# Fitting an antibody to 6-carboxy-5,6,7,8-tetrahydropterin synthase

A proline within a helix marks this site on bacterial 6-carboxy-5,6,7,8-tetrahydropterin synthase, with leucines and acidic side chains nearby. What should an antibody Fv place against it? All structures and binding effects here are computed, not measured.

Target: MEIYKDFSFDSAHFLPHVPEGHKCKNMHGHTYRLRVFVKGERHPHLGWIMDFKELKDIINPLIDQLDHKLINDIKGLENPTAENITVWIWDNIKPLLSNLSKIELYETPTTGVIYNGE

Starting antibody: VH: EVQLLESGGGLVQPGGSLRLSCAASGFTFDDYAMSWVRQAPGKGLEWVSSINGYGYSTYYADSVKGRFTISRDNSKNTLYLQMNSLRAEDTAVYYCARGLVKTRYTNVGFGVWGQGTTVTVSS VL: QAVLTQPASLSASPGASASLTCTLRSGFKVSEYAIYWYQQKPGSPPQYLLRYFKDSSKQQGSGVPSRFSGSKDASANAGILLISGLQSEDEADYYCMIEENGVHVFGGGTKLTVL

Here is the predicted structure of the unmutated complex.
């Protein structure tokens, strides 16, 4: 069984390695949506896999690093494609949450990245 | 100053029982997962058990499952280990350890350690 | 079969570097685990040194000198603790650890001697 919680952050970025004249080479912003999935078995007494408030408390410090920031200024995100941001997010959550099963990062309501660590 | 103080160690015969306590101070006890880690004389570290900040999620090494019970009393800032059906191989220094990060759910590493209490199981 | 294997001992000179390995058993991929490192001096409890997952996801323990660093060797399926500029106080036992689903596993430990 998997549970999930959604998060959002507003960030600016630019893509330094796209061809000259590509509009993403200029600084621009997105409202990102992040979905974080946790896999496990229900606790036999409490009935949940984990408290959603605890999931929030694990993830919120990472959201605070991204929110209202230029992502290119973050070490390891100098080329902040949606894919690279997704992997960076995974790498910073996984050590704190070993039952993390999947994340989804949406740059727009219709475009996103799905990542499960592989 | 963060402090963890173990007590309740001693000499016990095989098949006996013992209850360890760990008194915590200098931090908000409920906000951290807590663990027991043991070290047999001249040997390495062995994780024994962990419990989350709320006390509802408990984890045990296979070597102690069914014999040991971890618990906590958040109103007394105290961690416990009830050890039953003790064996010679349970002889060790038992350390109380606090998780690395402030979270009630996850047990992330072992950031603060007590001085340990010695358990000797001998006939 | 031990999940984590460490050499029993290692010797190095003051001012040199020591590279301590923590090899995962077949069936465990080092890329999937954060590697925790602990130092223990005789008569004392262990102390947390650092955690390493990737260069973008690592954490130094409070007060741990920057000459202690973590890395991985994927071809050897191993976590690595590098200690540069060795000092006599670095003589200790060193343990690696991994965690999965609330279960923690230590390596057997390496005794580092500084001669």
């Amino acid at each position: 069984m998997e549970i999930y919680k959604d998060f959002s952050f507003d960030s600016a970025h630019f893509l330094p390695h796209v061809p000259e004249g590509h509009k993403c080479k200029n600084m621009h912003g997105h409202t990102y949506r992040l979905r974080v999935f946790v896999k496990g078995e229900r606790h036999p007494h409490l009935g949940w896999i984990m408290d959603f408030k605890e999931l929030k408390d694990i993830i919120n410090p990472l959201i605070d690093q991204l929110d209202h920031k230029l992502i290119n200024d973050i070490k390891g995100l100098e080329n902040p494609t949606a894919e690279n941001i997704t992997v960076w997010i995974w790498d910073n959550i996984k050590p704190l949450l070993s039952n993390l099963s999947k994340i989804e990062l949406y740059e727009t309501p219709t475009t996103g990245v799905i990542y499960n660590g592989e | 100053e963060v402090q963890l103080l173990e007590s309740g160690g001693g000499l016990v015969q095989p098949g006996g029982s013992l209850r360890l306590s760990c008194a915590a101070s200098g931090f908000t006890f409920d906000d951290y997962a807590m663990s027991w880690v043991r070290q047999a004389p001249g040997k390495g570290l062995e994780w024994v058990s962990s419990i989350n900040g709320y006390g509802y999620s408990t984890y045990y090494a296979d070597s102690v499952k069914g014999r040991f019970t971890i618990s906590r009393d958040n109103s007394k800032n105290t961690l416990y280990l009830q050890m039953n059906s003790l064996r010679a191989e349970d002889t060790a220094v038992y350390y109380c350890a606090r998780g690395l990060v402030k979270t009630r759910y996850t047990n992330v590493g072992f950031g603060v350690w007590g001085q340990g209490t010695t358990v000797t199981v001998s006939s | 079969q031990a999940v984590l294997t460490q050499p029993a001992s290692l010797s190095a000179s003051p001012g040199a570097s020591a590279s301590l390995t923590c090899t995962l058993r077949s069936g465990f991929k080092v890329s999937e685990y954060a590697i925790y490192w602990y130092q223990q001096k005789p008569g004392s409890p262990p102390q947390y040194l650092l955690r390493y997952f990737k260069d973008s996801s690592k954490q130094q323990g409070s007060g741990v000198p920057s000459r202690f660093s973590g890395s991985k060797d994927a071809s050897a399926n191993a976590g690595i603790l590098l200690i540069s500029g060795l000092q006599s106080e670095d003589e200790a036992d060193y343990y690696c650890m991994i965690e999965e689903n609330g279960v923690h596993v230590f390596g057997g430990g390496t005794k580092l001697t500084v001669l």

Numbering is sequential along each chain. Antibody residues are marked heavy or light; all others are the target's. Each variant is made from, and compared with, the baseline, the best design so far.

## 1. Light Arg51Ile and Gly102Lys

Problem: Light Arg51, in the framework, rests on Pro95; light Gly102 makes no lasting contact. Would dropping this variant mean missing a better binder?

Solution: No, predicted binding is about the same. Light Ile51 loses the proline, while light Lys102 forms a salt bridge with Glu54 and light Asn101 hydrogen-bonds to Asn99. Gains and losses may cancel. The baseline stays.

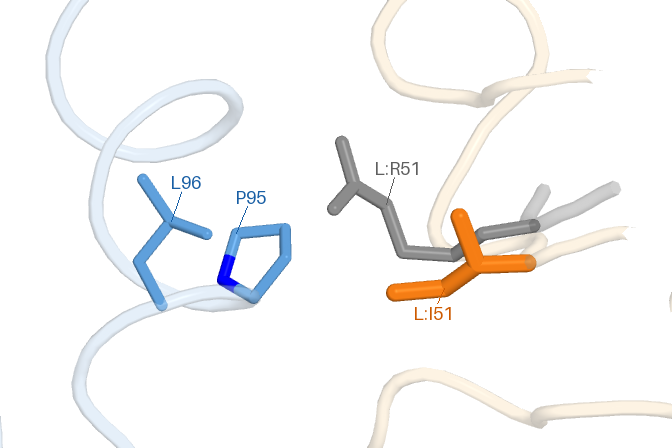
Light Arg51Ile near Pro95 and Leu96, with the old side chain gray, the new orange and the target blue. Here and below, any dashes link polar atoms that lie close in one sampled model; the discussion ignores those that don't recur across predictions.

## 2. Heavy Thr103Phe and light Phe53Tyr

Problem: Heavy Thr103 in CDR-H3 grazes Glu54 and Ile58; light Phe53 in CDR-L2 lies against Asp91, Lys94 and Pro95. What's the verdict?

Solution: Favourable: predicted binding improves, and both substitutions join the baseline. Heavy Phe103 meets Ile58 and Leu96; light Tyr53 keeps Lys94 and hydrogen-bonds to Trp90. Added nonpolar burial, the new hydroxyl or both could be responsible.

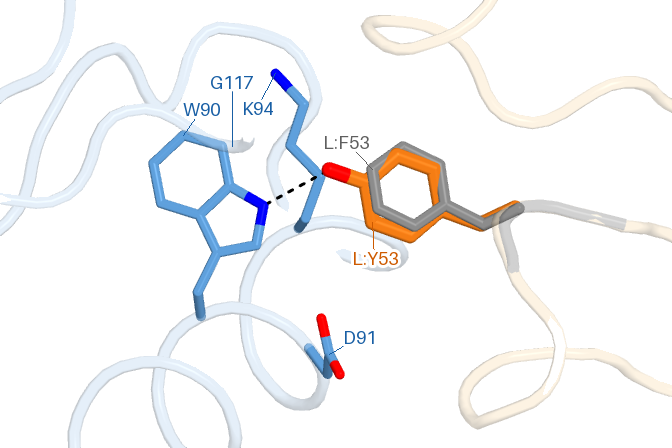
Light Phe53Tyr near Trp90, Asp91 and Lys94, with the old binder laid onto the new pose.

## 3. Heavy Tyr56Gln and light Ser56Lys

Problem: Heavy Tyr56 touches and hydrogen-bonds to Glu54; light Ser56 hydrogen-bonds to Asp91. Do these substitutions impair binding?

Solution: No, it is predicted to be preserved, and the baseline stands. Both replacements only brush their partners, suggesting those bonds are dispensable.

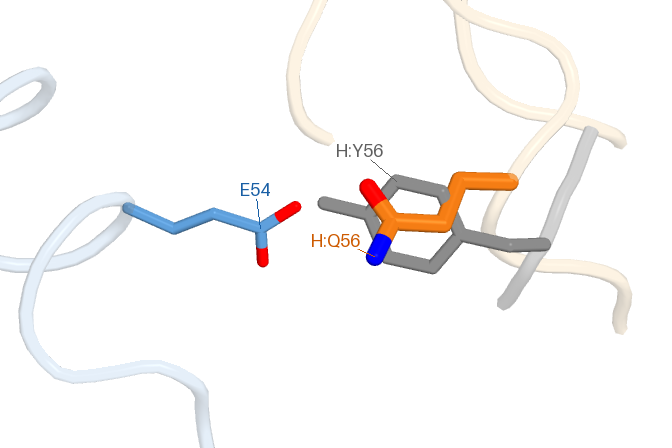
Heavy Tyr56Gln beside Glu54.

## 4. Heavy Thr106Trp and light Ser57Asn

Problem: Heavy Thr106 skims Leu96, and light Ser57 sits against Asp91. If I drop this variant, do I miss a better binder?

Solution: No, drop it; predicted binding falls sharply. No reliable pose emerges. Tryptophan may be too bulky here, but either substitution could be at fault.

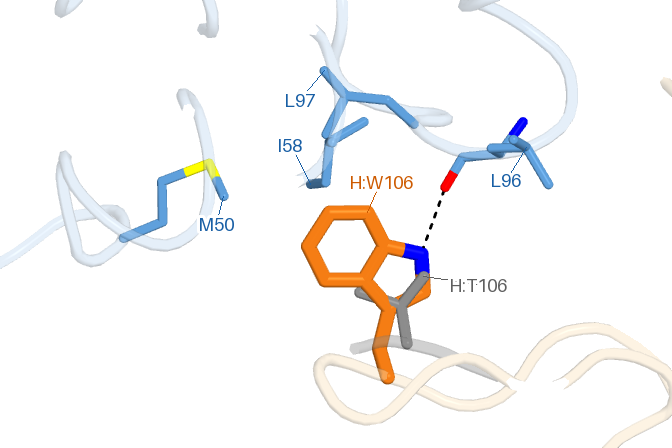
Heavy Thr106Trp among Met50, Ile58, Leu96 and Leu97.

## 5. Light Tyr53Met and Ser57Tyr

Problem: Light Tyr53 hydrogen-bonds to Trp90 and touches Lys94; light Ser57 meets Asp91. How would you judge this pair?

Solution: Unfavourable, with far weaker predicted binding, so neither is kept. The pose is uncertain, but methionine lacks the ring and hydroxyl, and tyrosine may overfill the serine's space.

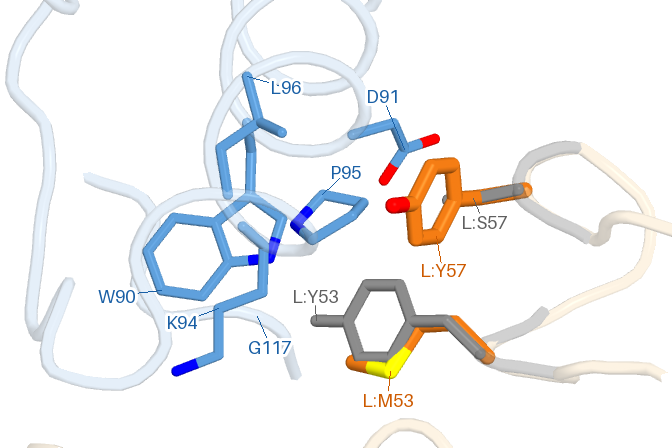
Light Ser57Tyr and Tyr53Met laid onto the earlier pose, near Trp90, Asp91, Lys94 and Pro95.

## 6. Light Lys29Arg and Lys54Thr

Problem: Light Lys29 has no steady partner; light Lys54 forms a salt bridge with Asp91 and a hydrogen bond with Tyr115. Does binding suffer?

Solution: No, modelled binding holds level, leaving the baseline unchanged. Light Arg29 stays free, light Thr54 touches Asp91, and heavy Tyr54 gains packing against Glu54. The salt bridge appears replaceable.

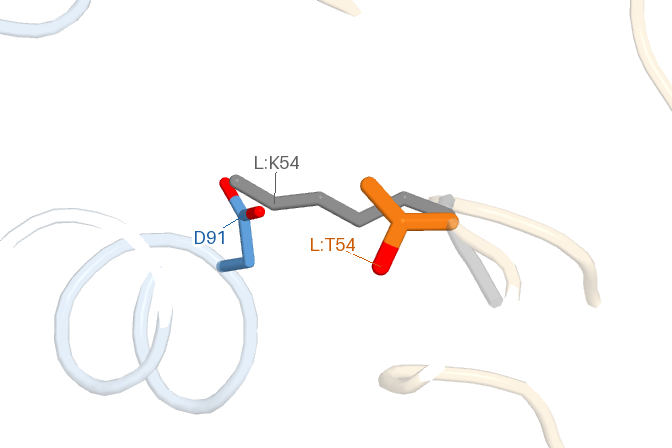
Light Lys54Thr beside Asp91, with the old binder laid onto the new pose.

## 7. Light Ser31Lys and Lys54Leu

Problem: Light Ser31 makes no stable contact, while light Lys54 engages Asp91 and Tyr115. Would discarding this variant cost us a better binder?

Solution: No, discard it; predicted binding declines steeply, with no dependable pose. Leucine, unlike threonine, offers Asp91 nothing polar, though the added lysine could also matter.

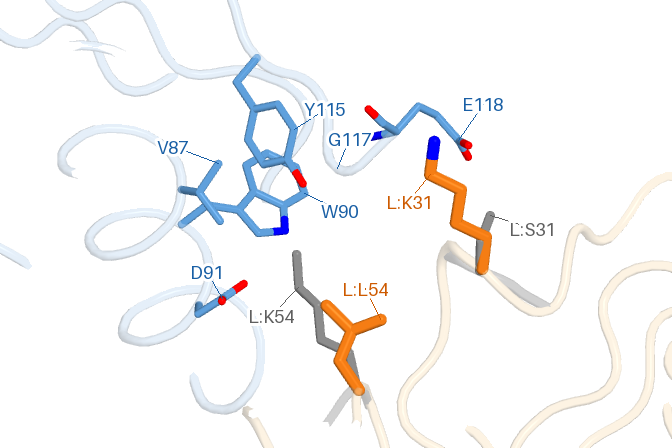
Light Lys54Leu and Ser31Lys laid onto the earlier pose, near Trp90, Asp91 and Tyr115.

## 8. Light Ser57Met and Asn101Phe

Problem: Light Ser57 touches Asp91; light Asn101 in CDR-L3 has a backbone hydrogen bond with Ser98. Your verdict?

Solution: Unfavourable: computed binding is much weaker, and the baseline stays. Light Met57 reaches Asp91 and Pro95, while light Phe101 meets Asn99 but loses the Ser98 bond. Nonpolar bulk may suit these largely polar neighbours poorly.

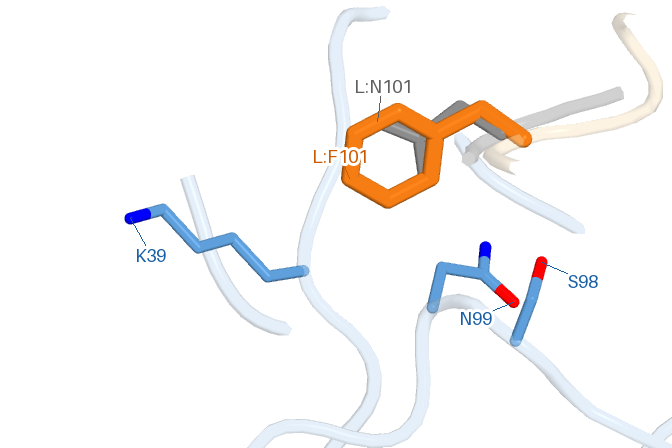
Light Asn101Phe near Lys39, Ser98 and Asn99.

## 9. Heavy Thr106Val and light Tyr53Glu

Problem: Heavy Thr106 grazes Leu96; light Tyr53 engages Trp90 and Lys94. Is binding impaired?

Solution: Yes, severely in the prediction, so neither is retained. The pose is unresolved. Valine is close to threonine in size, so suspicion falls more on trading a ring for negative charge near Asp91.

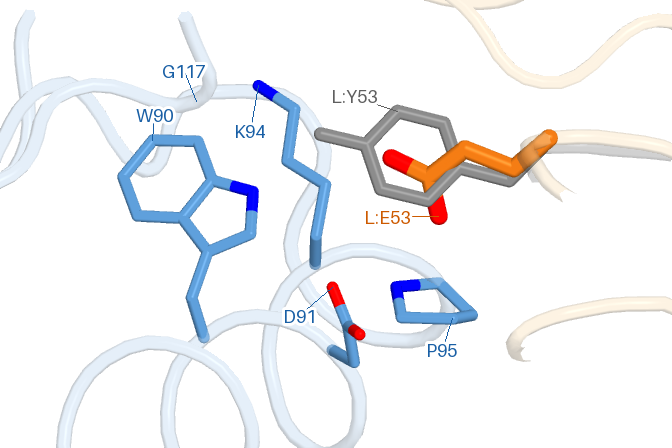
Light Tyr53Glu laid onto the earlier pose, near Trp90, Asp91 and Lys94.

## 10. Light Arg51Leu and Tyr53Lys

Problem: Light Arg51 leans on Pro95, and light Tyr53 contacts Trp90 and Lys94. Would leaving this pair out overlook a better binder?

Solution: No, leave it out; expected binding is far weaker, with no trustworthy pose. Isoleucine is tolerated at light 51 in variant 1, making the lost tyrosine the likelier cause.

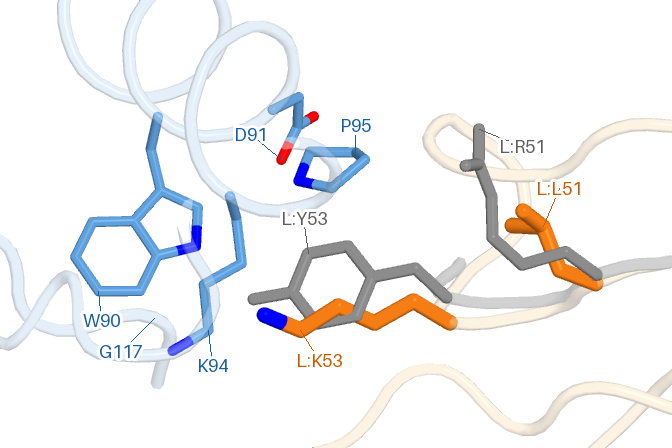
Light Tyr53Lys and Arg51Leu laid onto the earlier pose, near Trp90, Lys94 and Pro95.

## 11. Heavy Thr106Phe and light Glu100Leu

Problem: Heavy Thr106 only just reaches Leu96, as light Glu100 does Ser98. What's the verdict here?

Solution: Unfavourable, with weaker predicted binding; the baseline stands. Heavy Phe106 presses against Met50 and Leu97, while light Leu100 has no steady contact. These contacts do not readily explain the decline.

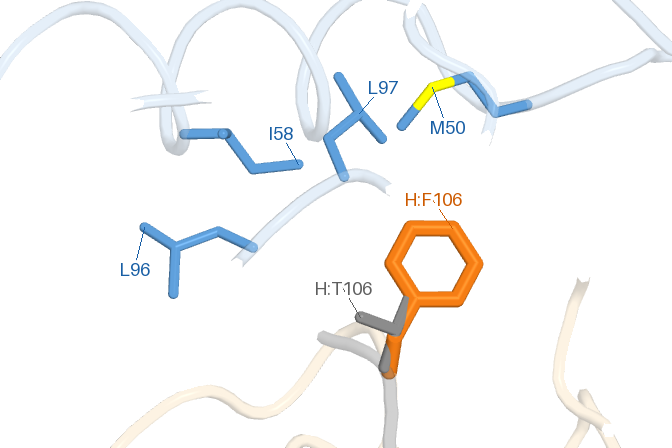
Heavy Thr106Phe among Met50, Ile58, Leu96 and Leu97.

## 12. Heavy Ser57Asn and Thr106Met

Problem: Heavy Ser57 in CDR-H2 lacks a regular partner, and heavy Thr106 skims Leu96. Do the substitutions harm binding?

Solution: Not at all; predicted binding is enhanced, and both carry forward. Heavy Met106 settles against Leu97, and heavy Asn57 brushes His43. Heavy Tyr56 gains a backbone hydrogen bond with His43, and heavy Tyr54 packs against Glu54. Flexible methionine may fit where rings do not, though its contribution is not isolated.

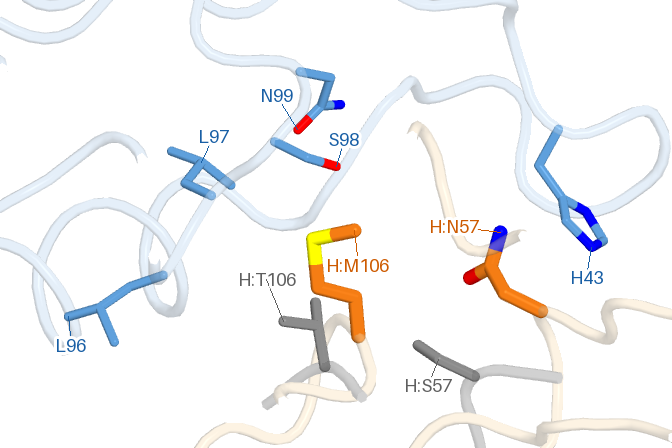
Heavy Thr106Met and Ser57Asn with His43, Leu96 and Leu97.

## 13. Light Tyr36Trp and Lys54Ser

Problem: Light Tyr36 in CDR-L1 hydrogen-bonds to the Pro95 backbone; light Lys54 pairs its charge with Asp91. If I drop this variant, do I lose a better binder?

Solution: Yes, keep it; it is predicted to bind better and becomes the baseline. Light Trp36 merely grazes Pro95, but light Ser54 hydrogen-bonds to Asp91. Light Tyr53 gains packing against Trp90, and heavy Arg104 a backbone hydrogen bond with Glu54. The pair may let the loops seat more closely.

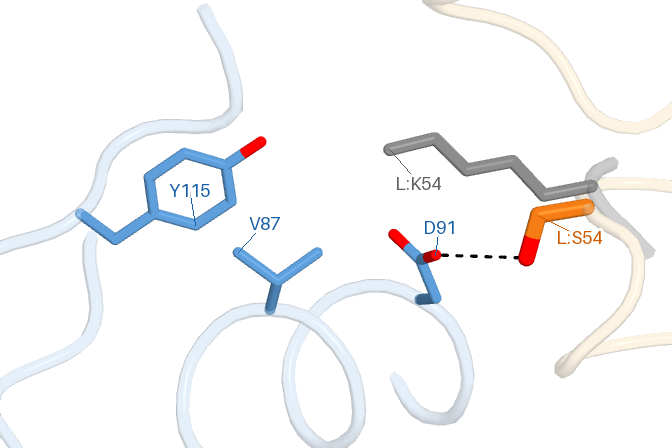
Light Lys54Ser near Val87, Asp91 and Tyr115.

## 14. Heavy Tyr56Asn and Tyr105Met

Problem: Heavy Tyr56 contacts His43 and Leu46; heavy Tyr105 covers Met50, Glu54 and Leu97 and hydrogen-bonds to Asn99. How do you rule?

Solution: Unfavourable: predicted binding is far weaker, so neither is kept. The antibody cannot be placed confidently, perhaps because one or both rings provide essential packing.

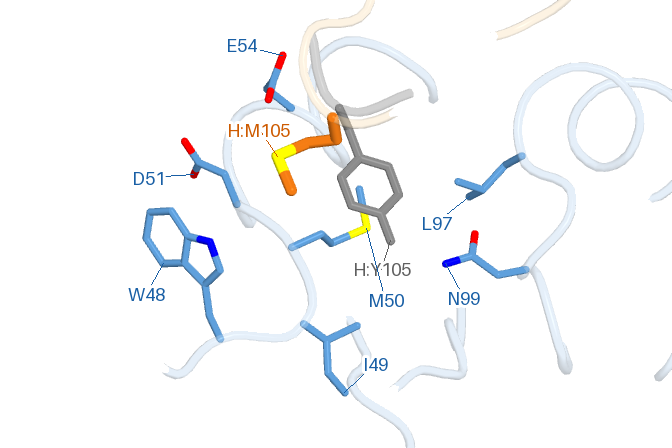
Heavy Tyr105Met near Met50, Glu54, Leu97 and Asn99.

## What does this target want?

Variant 13 is the best design, with far better predicted binding than the start and a confidently modelled interface. It carries heavy Ser57Asn, Thr103Phe and Thr106Met, and light Tyr36Trp, Phe53Tyr and Lys54Ser.

Final antibody: VH: EVQLLESGGGLVQPGGSLRLSCAASGFTFDDYAMSWVRQAPGKGLEWVSSINGYGYNTYYADSVKGRFTISRDNSKNTLYLQMNSLRAEDTAVYYCARGLVKFRYMNVGFGVWGQGTTVTVSS VL: QAVLTQPASLSASPGASASLTCTLRSGFKVSEYAIWWYQQKPGSPPQYLLRYYSDSSKQQGSGVPSRFSGSKDASANAGILLISGLQSEDEADYYCMIEENGVHVFGGGTKLTVL

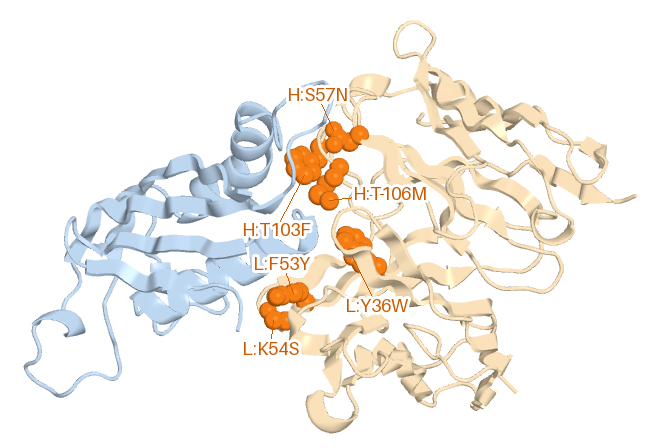
The final complex, with the target pale blue, the binder pale orange and side chains differing from the start as orange spheres.

On the heavy chain, the predictions favour aromatic rings at 103 and 105 and flexible methionine at 106, covering the nonpolar patch of Met50, Ile58 and Leu97. Heavy Tyr54 and Arg104 hold Glu54.

On the light chain, they favour tyrosine at 53 against Trp90, Lys94 and Pro95, small hydroxyl-bearing residues at 54 and 57 beside Asp91, and CDR-L3 hydrogen bonds to Ser98.

They disfavour nonaromatic residues at light 53, enlarging light 57, leucine at light 54, rings at heavy 106, and removing heavy Tyr56 and Tyr105 together. Because every substitution comes paired, each preference remains an inference.